# A helical minibinder against a DUF2141 protein

The starting design was an 89-residue minibinder that laid its first and fourth helices against a surface made mostly of loops. Its target was a DUF2141 domain-containing protein from Planctomycetota, possibly a single domain of the full protein.

Target sequence: MAIFSLKDKEGWKNGSKILLLAGLLWSVFSFRLYANDIIVTVDRFTDIENKAPVRFSICNGNECHKKKDEGYAEIEAHLIEQKEYIRKYKIQNIAPGEYSLSAYHDLNNNGKLERSAVLGIPKEPIGFSALDIAKMQRYPKWDEVKFEVRKQETSVNVHLIQRFGL

Starting binder sequence: NINLTLRELLEEFIEFNRWNNFGGDSPQSIRLSNAERAAREMVAALEAGGDEAALRAQLADIARGLIDDHPELFSEEDLANLRKIVAAL

Computed backbone of the complex, before any changes:
Amino acid sequence: MAIFSLKDKEGWKNGSKILLLAGLLWSVFSFRLYANDIIVTVDRFTDIENKAPVRFSICNGNECHKKKDEGYAEIEAHLIEQKEYIRKYKIQNIAPGEYSLSAYHDLNNNGKLERSAVLGIPKEPIGFSALDIAKMQRYPKWDEVKFEVRKQETSVNVHLIQRFGL
Amino acid sequence: NINLTLRELLEEFIEFNRWNNFGGDSPQSIRLSNAERAAREMVAALEAGGDEAALRAQLADIARGLIDDHPELFSEEDLANLRKIVAAL
């Protein structure tokens, strides 16, 4: 970045812009310096022959969790292990903190969760991080799905459930 | 699908109420539990050969009640979807 070569005489005005840009870059670099990986073990696949990906979204608090799809942000995950009924994915570059993951098995690989026509009920297998199977009957509370990312690598489970038929 | 049967609309409505229900004693949770129970009873009535026109009207009334009584507890997307049920009936 050649910002320092702009102009000496306008350094005061450009110094404010440079400080804002440097602050943004430092924030990005700071996340990368402390970034951690999440290893997600996904199980309970009902269509084991469908090799389409599991897609993930992430949320860092109750406020975003309560907004459902609108509060969760899509996040890239890399398949690192696949067995007949279990897959492991790695999500990289996560700052330490408290999170929840939502997931769906994207059966037709179109990058979108398929939903029913009228009420938008998920028609593909879905799941949340850390959720007790016994509590998969309703939209879970934050405390039921949250997990902590502490250091280098955190492991979490996602159990899939088919809530509504295709 | 715009061509859903009453049974299919009831099944979607049951799942909608379950999925939006966070549990506990809140007015929203109680309202959603009651709506789900009523919809399950309507499925049973439909399977027993009940009056489909009356059941459609009943489902529309319950859906309108959810919209009218506590709209602030639903997202705009949830409200729009509830209105789709009312329009489909």
């Amino acid at each position: 970045m050649a910002i320092f070569s702009l102009k000496d005489k306008e350094g005061w005005k450009n110094g404010s812009k440079i400080l804002l840009l440097a602050g943004l870059l430092w924030s990005v670099f700071s996340f990368r310096l402390y970034a951690n990986d999440i290893i997600v073990t996904v199980d309970r696949f009902t269509d084991i022959e469908n090799k389409a990906p599991v897609r993930f979204s992430i949320c860092n608090g109750n406020e975003c969790h309560k907004k459902k799809d609108e509060g969760y942000a899509e996040i890239e995950a890399h398949l690192i292990e696949q067995k007949e009924y279990i897959r492991k994915y790695k999500i990289q570059n996560i700052a330490p903190g408290e999170y929840s993951l939502s997931a769906y098995h994207d059966l037709n690989n179109n990058g979108k969760l398929e939903r029913s026509a009228v009420l938008g009920i998920p028609k593909e297998p879905i799941g949340f991080s850390a959720l007790d199977i016994a509590k998969m009957q309703r939209y879970p509370k934050w405390d039921e799905v949250k997990f902590e990312v502490r250091k280098q690598e955190t492991s979490v489970n996602v159990h899939l459930i088919q809530r509504f038929g295709l | 699908n715009i061509n859903l049967t009453l049974r299919e609309l009831l099944e979607e409505f049951i799942e909608f109420n379950r999925w939006n229900n966070f549990g506990g004693d809140s007015p929203q949770s109680i309202r959603l539990s009651n709506a789900e129970r009523a919809a399950r009873e309507m499925v049973a009535a439909l399977e027993a050969g009940g009056d489909e026109a009356a059941l459609r009207a009943q489902l529309a009334d319950i859906a309108r009640g959810l919209i009218d009584d506590h709209p602030e507890l639903f997202s705009e997307e949830d409200l729009a979807n509830l209105r789709k049920i009312v329009a489909a009936l």

The binder's Glu12, Phe13, Phe16, Asn81 and Ile85 gathered around target Leu119, in a loop running from Ser116 to Ile121. Farther along helix 1, Glu15 formed a salt bridge with target Arg163, and Trp19 lay against target Ile126, Phe128, Arg138, Tyr139 and Arg163. Binder Asn20 and Asp78 met target Lys68.

All structures here were computed, and every statement about binding is a prediction from a modeled interface, not a measurement.

## The facing sides of helices 1 and 4

The first variant changed binder asparagine 20 to tyrosine and asparagine 81 to phenylalanine. Asn20 had hydrogen-bonded to target Lys68, while Asn81 had rested on target Leu119 and bonded to its backbone. The pair was predicted to weaken binding, and no reliable pose emerged. Replacing small amides with aromatic rings may have cost those hydrogen bonds, but neither substitution could be blamed alone.

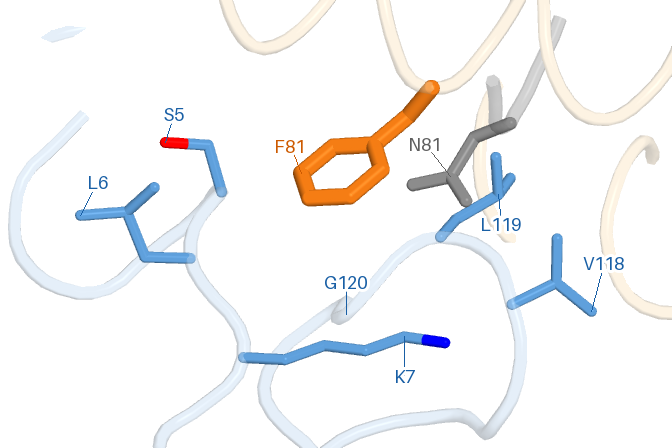
Binder asparagine 81 to phenylalanine, with the old side chain in gray, the new one in orange, and target residues including Val118, Leu119 and Gly120 in blue. In every panel, a dashed line is a polar contact in that particular model; the text follows the consensus of the predictions, so the two can differ.

Binder glutamate 12 to isoleucine replaced a residue that hydrogen-bonded to target Ser116 and the Leu119 backbone, and lay against both residues and Phe164. Weaker binding was predicted than for the starting design. The variant could not be placed with confidence, though a hydrocarbon side chain would be unable to accept hydrogen bonds as a carboxylate does.

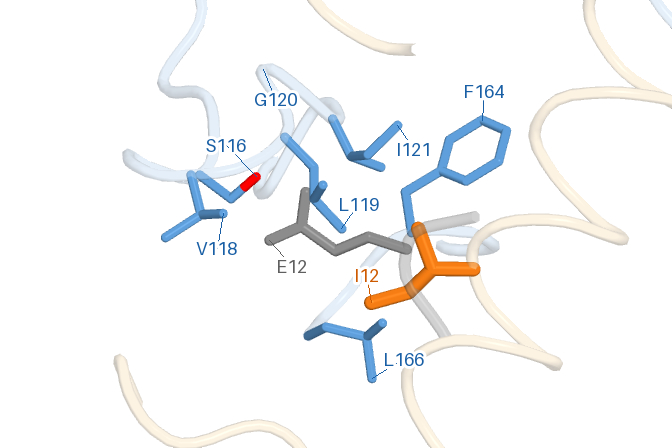
Binder glutamate 12 to isoleucine, near target Ser116, Leu119, Ile121 and Phe164.

Next door, binder glutamate 11, which had leaned on target Phe164, was changed to methionine. This was predicted to weaken binding and left the pose uncertain. Methionine often suits an aromatic neighbor, so the original contact did not explain the result.

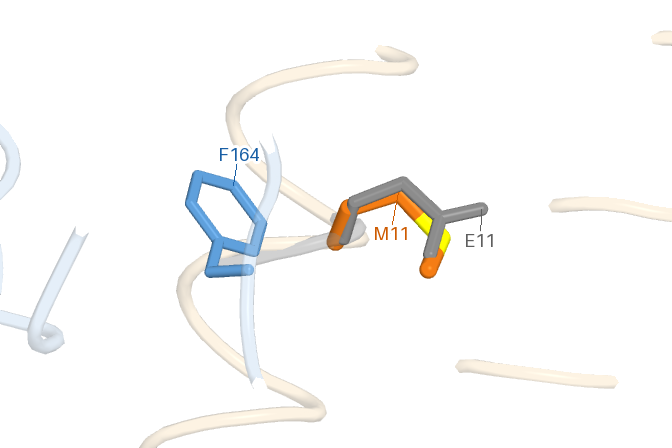
Binder glutamate 11 to methionine beside target Phe164, with the variant laid onto the earlier design's pose.

Changing binder phenylalanine 13 to glutamine put an amide where a ring had met target Leu119. The prediction was for weaker binding, with no dependable structure. A polar side chain was probably a poorer partner for the leucine.

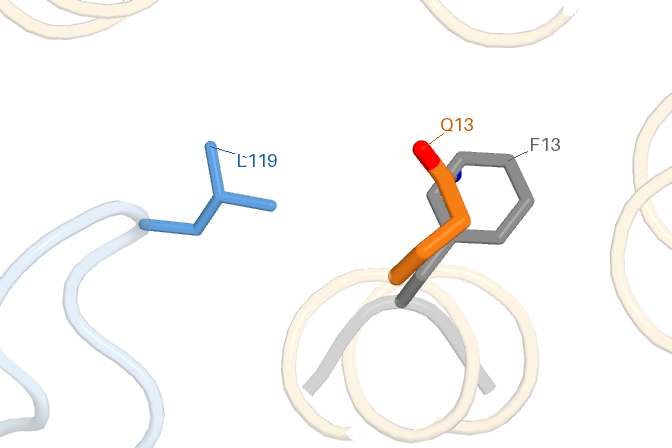
Binder phenylalanine 13 to glutamine, beside target Leu119.

Another variant combined binder glutamate 11 to valine with leucine 82 to serine. Glu11 had contacted target Phe164, whereas Leu82 had only grazed target Leu119. Together they were predicted to weaken binding, so the starting design remained the running best. The pose was unresolved. Both new residues favor helices less than those they replaced, which offered a possible explanation.

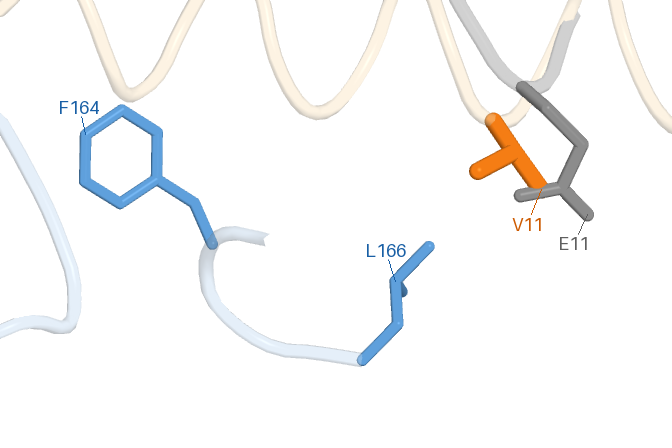
Binder glutamate 11 to valine, near target Phe164 and Leu166.

## Around target Val118 and Leu119, and out to the rim

Binder isoleucine 85 to leucine altered a helix 4 residue that sat against target Val118 and Leu119. The substitution was predicted to strengthen binding and entered the running best. Leu85 kept the same partners, while binder Leu9 reached Val118 and binder Lys84 hydrogen-bonded to the backbone of target Ala117. A backbone hydrogen bond between binder Trp19 and target Tyr139 was lost. Moving the side chain's branch point outward may have let the helices settle more closely around the loop.

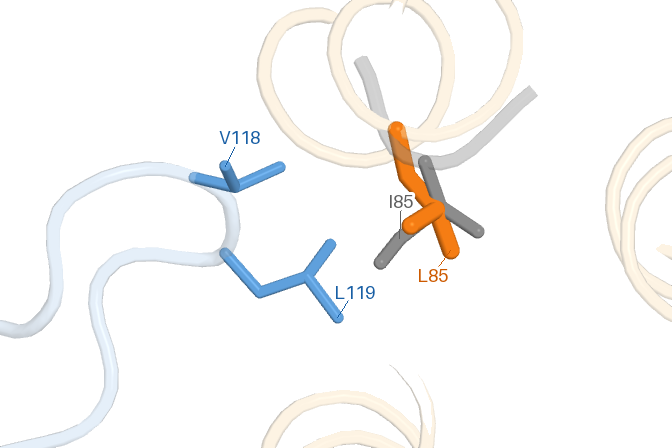
Binder isoleucine 85 to leucine, beside target Val118 and Leu119.

On that background, binder glutamate 76 to serine was paired with leucine 82 to phenylalanine. Glu76 had made no persistent target contact, and Leu82 had just brushed target Leu119. Predicted binding was essentially unchanged, and neither substitution was kept. The new residues stayed equally peripheral, which probably explained the tolerance. Elsewhere, binder Trp19 regained its backbone bond and Leu9 lost its contact with target Val118.

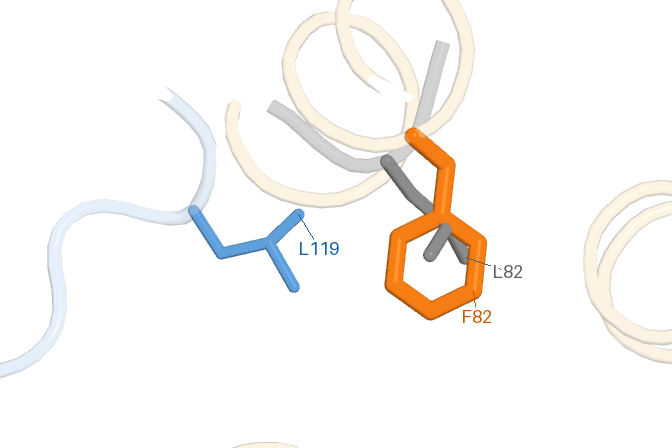
Binder leucine 82 to phenylalanine, near target Leu119.

The next variant changed binder phenylalanine 22 to isoleucine and leucine 85 to glutamine. Phe22, in a loop, had rested on target Tyr139, and Leu85 on target Val118 and Leu119. Binding was predicted to stay about the same, and the running best stood. Ile22 only skimmed the target, while Gln85 retained Val118 alone. Binder Glu12 and Phe13 lost their packing against Leu119, but Glu12 gained a hydrogen bond to the backbone of target Ala117, and Trp19 to that of Tyr139. These gains may have offset the losses.

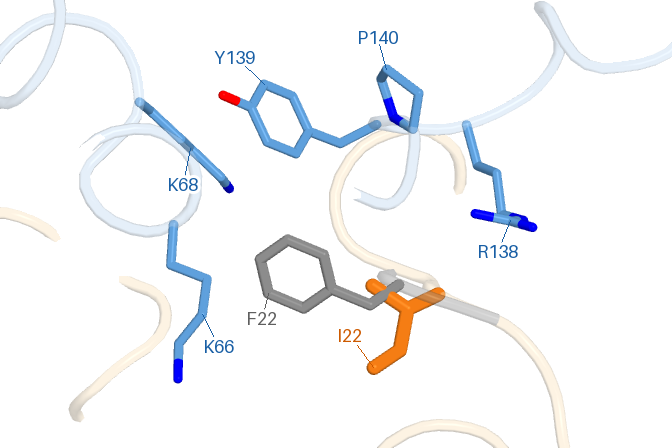
Binder phenylalanine 22 to isoleucine, near target Arg138, Tyr139 and Pro140.

Binder leucine 4 to serine came together with glutamate 77 to glutamine. In the running best, Leu4 had made only glancing contact with target Val118, and Glu77 had lain near the like charge of target Glu70. This variant was predicted to strengthen binding greatly, and both substitutions were carried forward. Ser4 still only grazed Val118, and Gln77 had no lasting target contact. Along helix 1, Glu15 gained packing against target Phe164 as Glu12 lost it, and Arg18 met target Gln137 and formed a backbone bond with Tyr139. Relief of charge repulsion was a plausible cause, although neither substitution was tested alone.

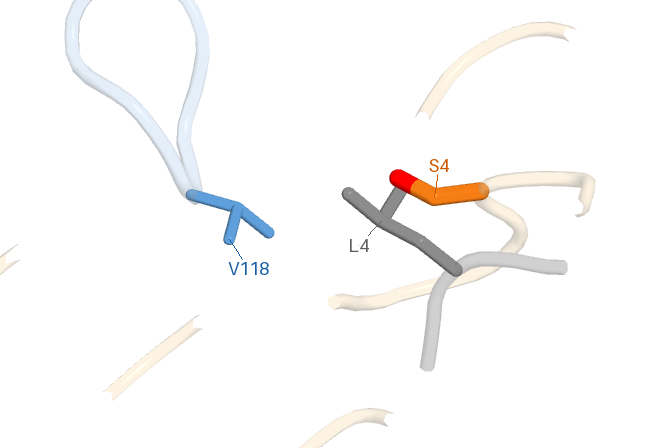
Binder leucine 4 to serine, near target Val118.

Binder serine 4 to methionine then lengthened the loop residue at the fringe of target Val118. It was predicted to weaken binding, so serine stayed. Met4 did pack against Val118, but contacts shifted far away: binder Arg18 lost hydrogen bonds to the backbones of target Tyr139 and Gly165, and Trp19 traded target Lys68 for Gln137, Arg138 and the Tyr139 backbone. The added bulk may have changed how the binder sat, at a cost the new contact did not repay.

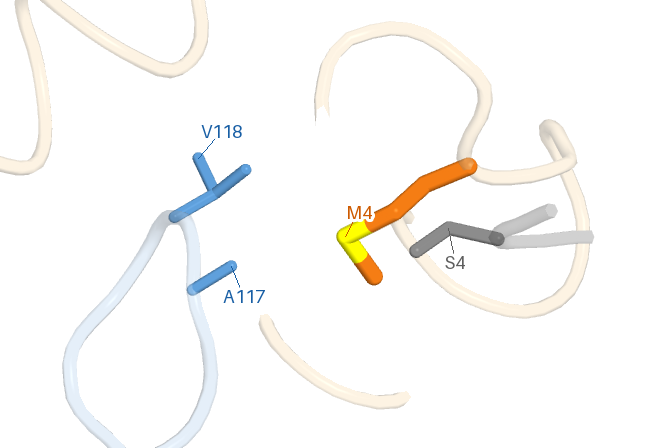
Binder serine 4 to methionine, beside target Ala117 and Val118.

With binder phenylalanine 13 to leucine, the ring lying on target Leu119 gave way to a smaller nonpolar group. Much weaker binding was predicted. Leu13 still touched Leu119, but other contacts rearranged: binder Glu12 gained target Phe164, while Trp19 lost both Phe164 and Lys68. Taken with the glutamine variant, this suggested that position 13 needed the ring's size and shape as well as its hydrophobicity.

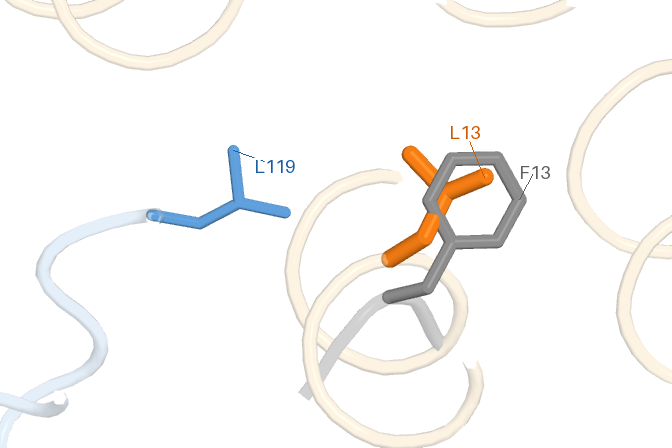
Binder phenylalanine 13 to leucine, beside target Leu119.

## The target's lysine patch

Binder serine 75 to threonine added a methyl group to a loop residue that had scarcely reached target Glu70. The change was predicted to strengthen binding, and the variant became the running best. Thr75 lay against target Lys67 and Lys68. The backbone bond to target Tyr139 passed from binder Arg18 to Trp19, and Glu12 gained a hydrogen bond to the backbone of target Val118. Lysine has a long hydrocarbon stem beneath its charge, which probably gave the methyl group a surface to rest on.

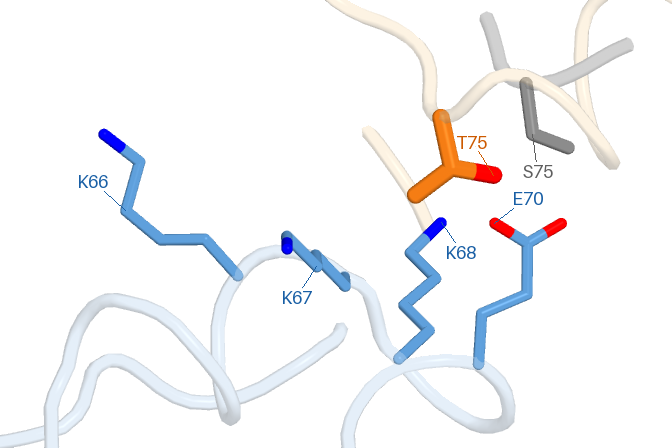
Binder serine 75 to threonine, near target Lys66, Lys67, Lys68 and Glu70.

Binder aspartate 78 to glutamate extended the side chain that formed a salt bridge with target Lys68. It made little difference to predicted binding and was not retained. Glu78 preserved the bridge and added packing against the lysine, suggesting that either acid could supply the needed charge.

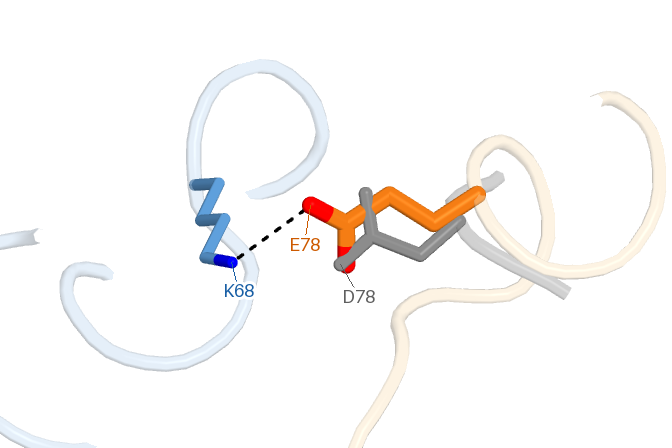
Binder aspartate 78 to glutamate, beside target Lys68.

## Polar contacts with the target's loops

A further variant joined binder glutamate 12 to leucine with aspartate 78 to tyrosine. Glu12 had by now hydrogen-bonded to target Ser116 and the backbones of Val118 and Leu119, while nestling against that loop and Phe164. Asp78 had paired with target Lys68. The combination was predicted to weaken binding sharply. Leu12 kept only Phe164, Tyr78 found no steady partner, and binder Phe13 came away from Leu119. Losing the hydrogen bonds and the salt bridge probably mattered, but their shares could not be separated.

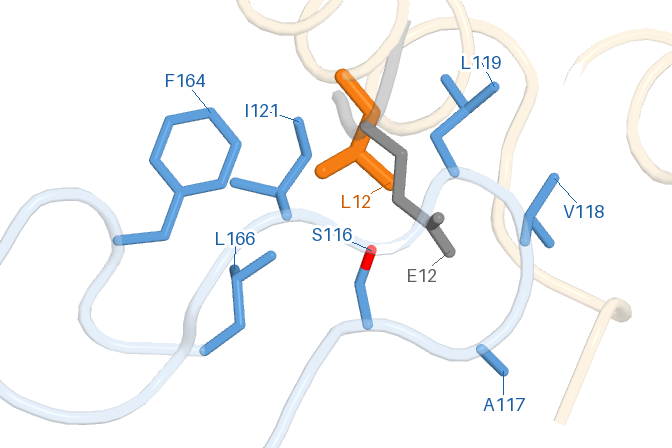
Binder glutamate 12 to leucine, near target Ser116, Val118, Leu119 and Phe164.

Binder asparagine 81 to methionine replaced the amide that touched target Leu119 and bonded to its backbone. This substitution was predicted to weaken binding greatly. Met81 kept the packing without the hydrogen bond, and binder Thr75 slipped off target Lys68. The backbone bond therefore appeared to be the main contribution of position 81, a reading consistent with the earlier variant containing Phe81.

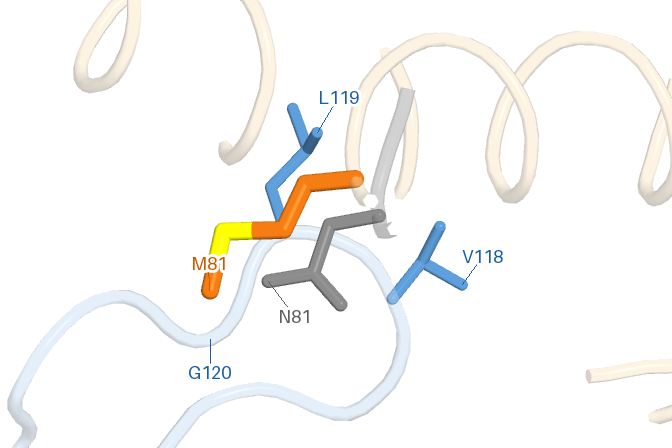
Binder asparagine 81 to methionine, beside target Val118, Leu119 and Gly120.

## The whole interface

The best design overall carried leucine 4 to serine, serine 75 to threonine, glutamate 77 to glutamine and isoleucine 85 to leucine. Its interface was modeled with confidence, and it was predicted to bind far more strongly than the starting design.

Final binder sequence: NINSTLRELLEEFIEFNRWNNFGGDSPQSIRLSNAERAAREMVAALEAGGDEAALRAQLADIARGLIDDHPELFTEQDLANLRKLVAAL

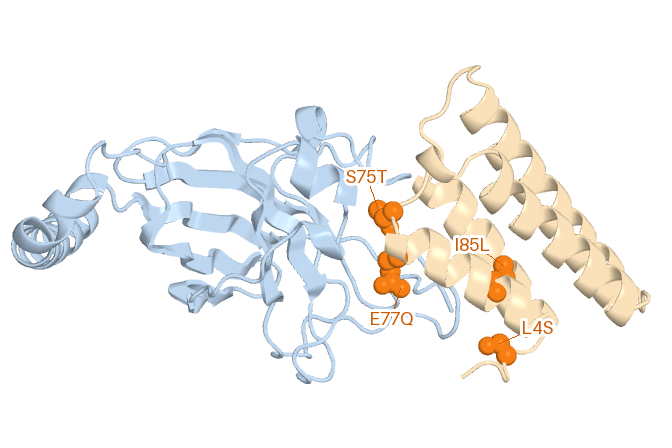
The final complex, with the target in pale blue, the binder in pale orange and the side chains that differ from the start as orange spheres.

The predictions favored a binder that covered the target's Val118 and Leu119 while hydrogen-bonding to their loop. Nonpolar cover came from binder Leu9, Phe13, Phe16 and Leu85. Position 13 favored the aromatic ring, and position 85 favored leucine over isoleucine, although glutamine was tolerated there in a paired variant. The hydrogen bonds came from a carboxylate at 12, a short amide at 81 and a lysine at 84. Binder Trp19 and Glu15 held the neighboring surface around target Arg163, but like positions 9, 16 and 84 they were never varied.

Near the target's lysines, the predictions favored threonine at binder position 75 and either acid at 78. A neutral residue at 77, near target Glu70, was favored together with a small serine at 4. The changes to avoid were replacing the polar side chains at 12 and 81 with nonpolar ones, removing the ring at 13, and putting methionine at 4 or 11.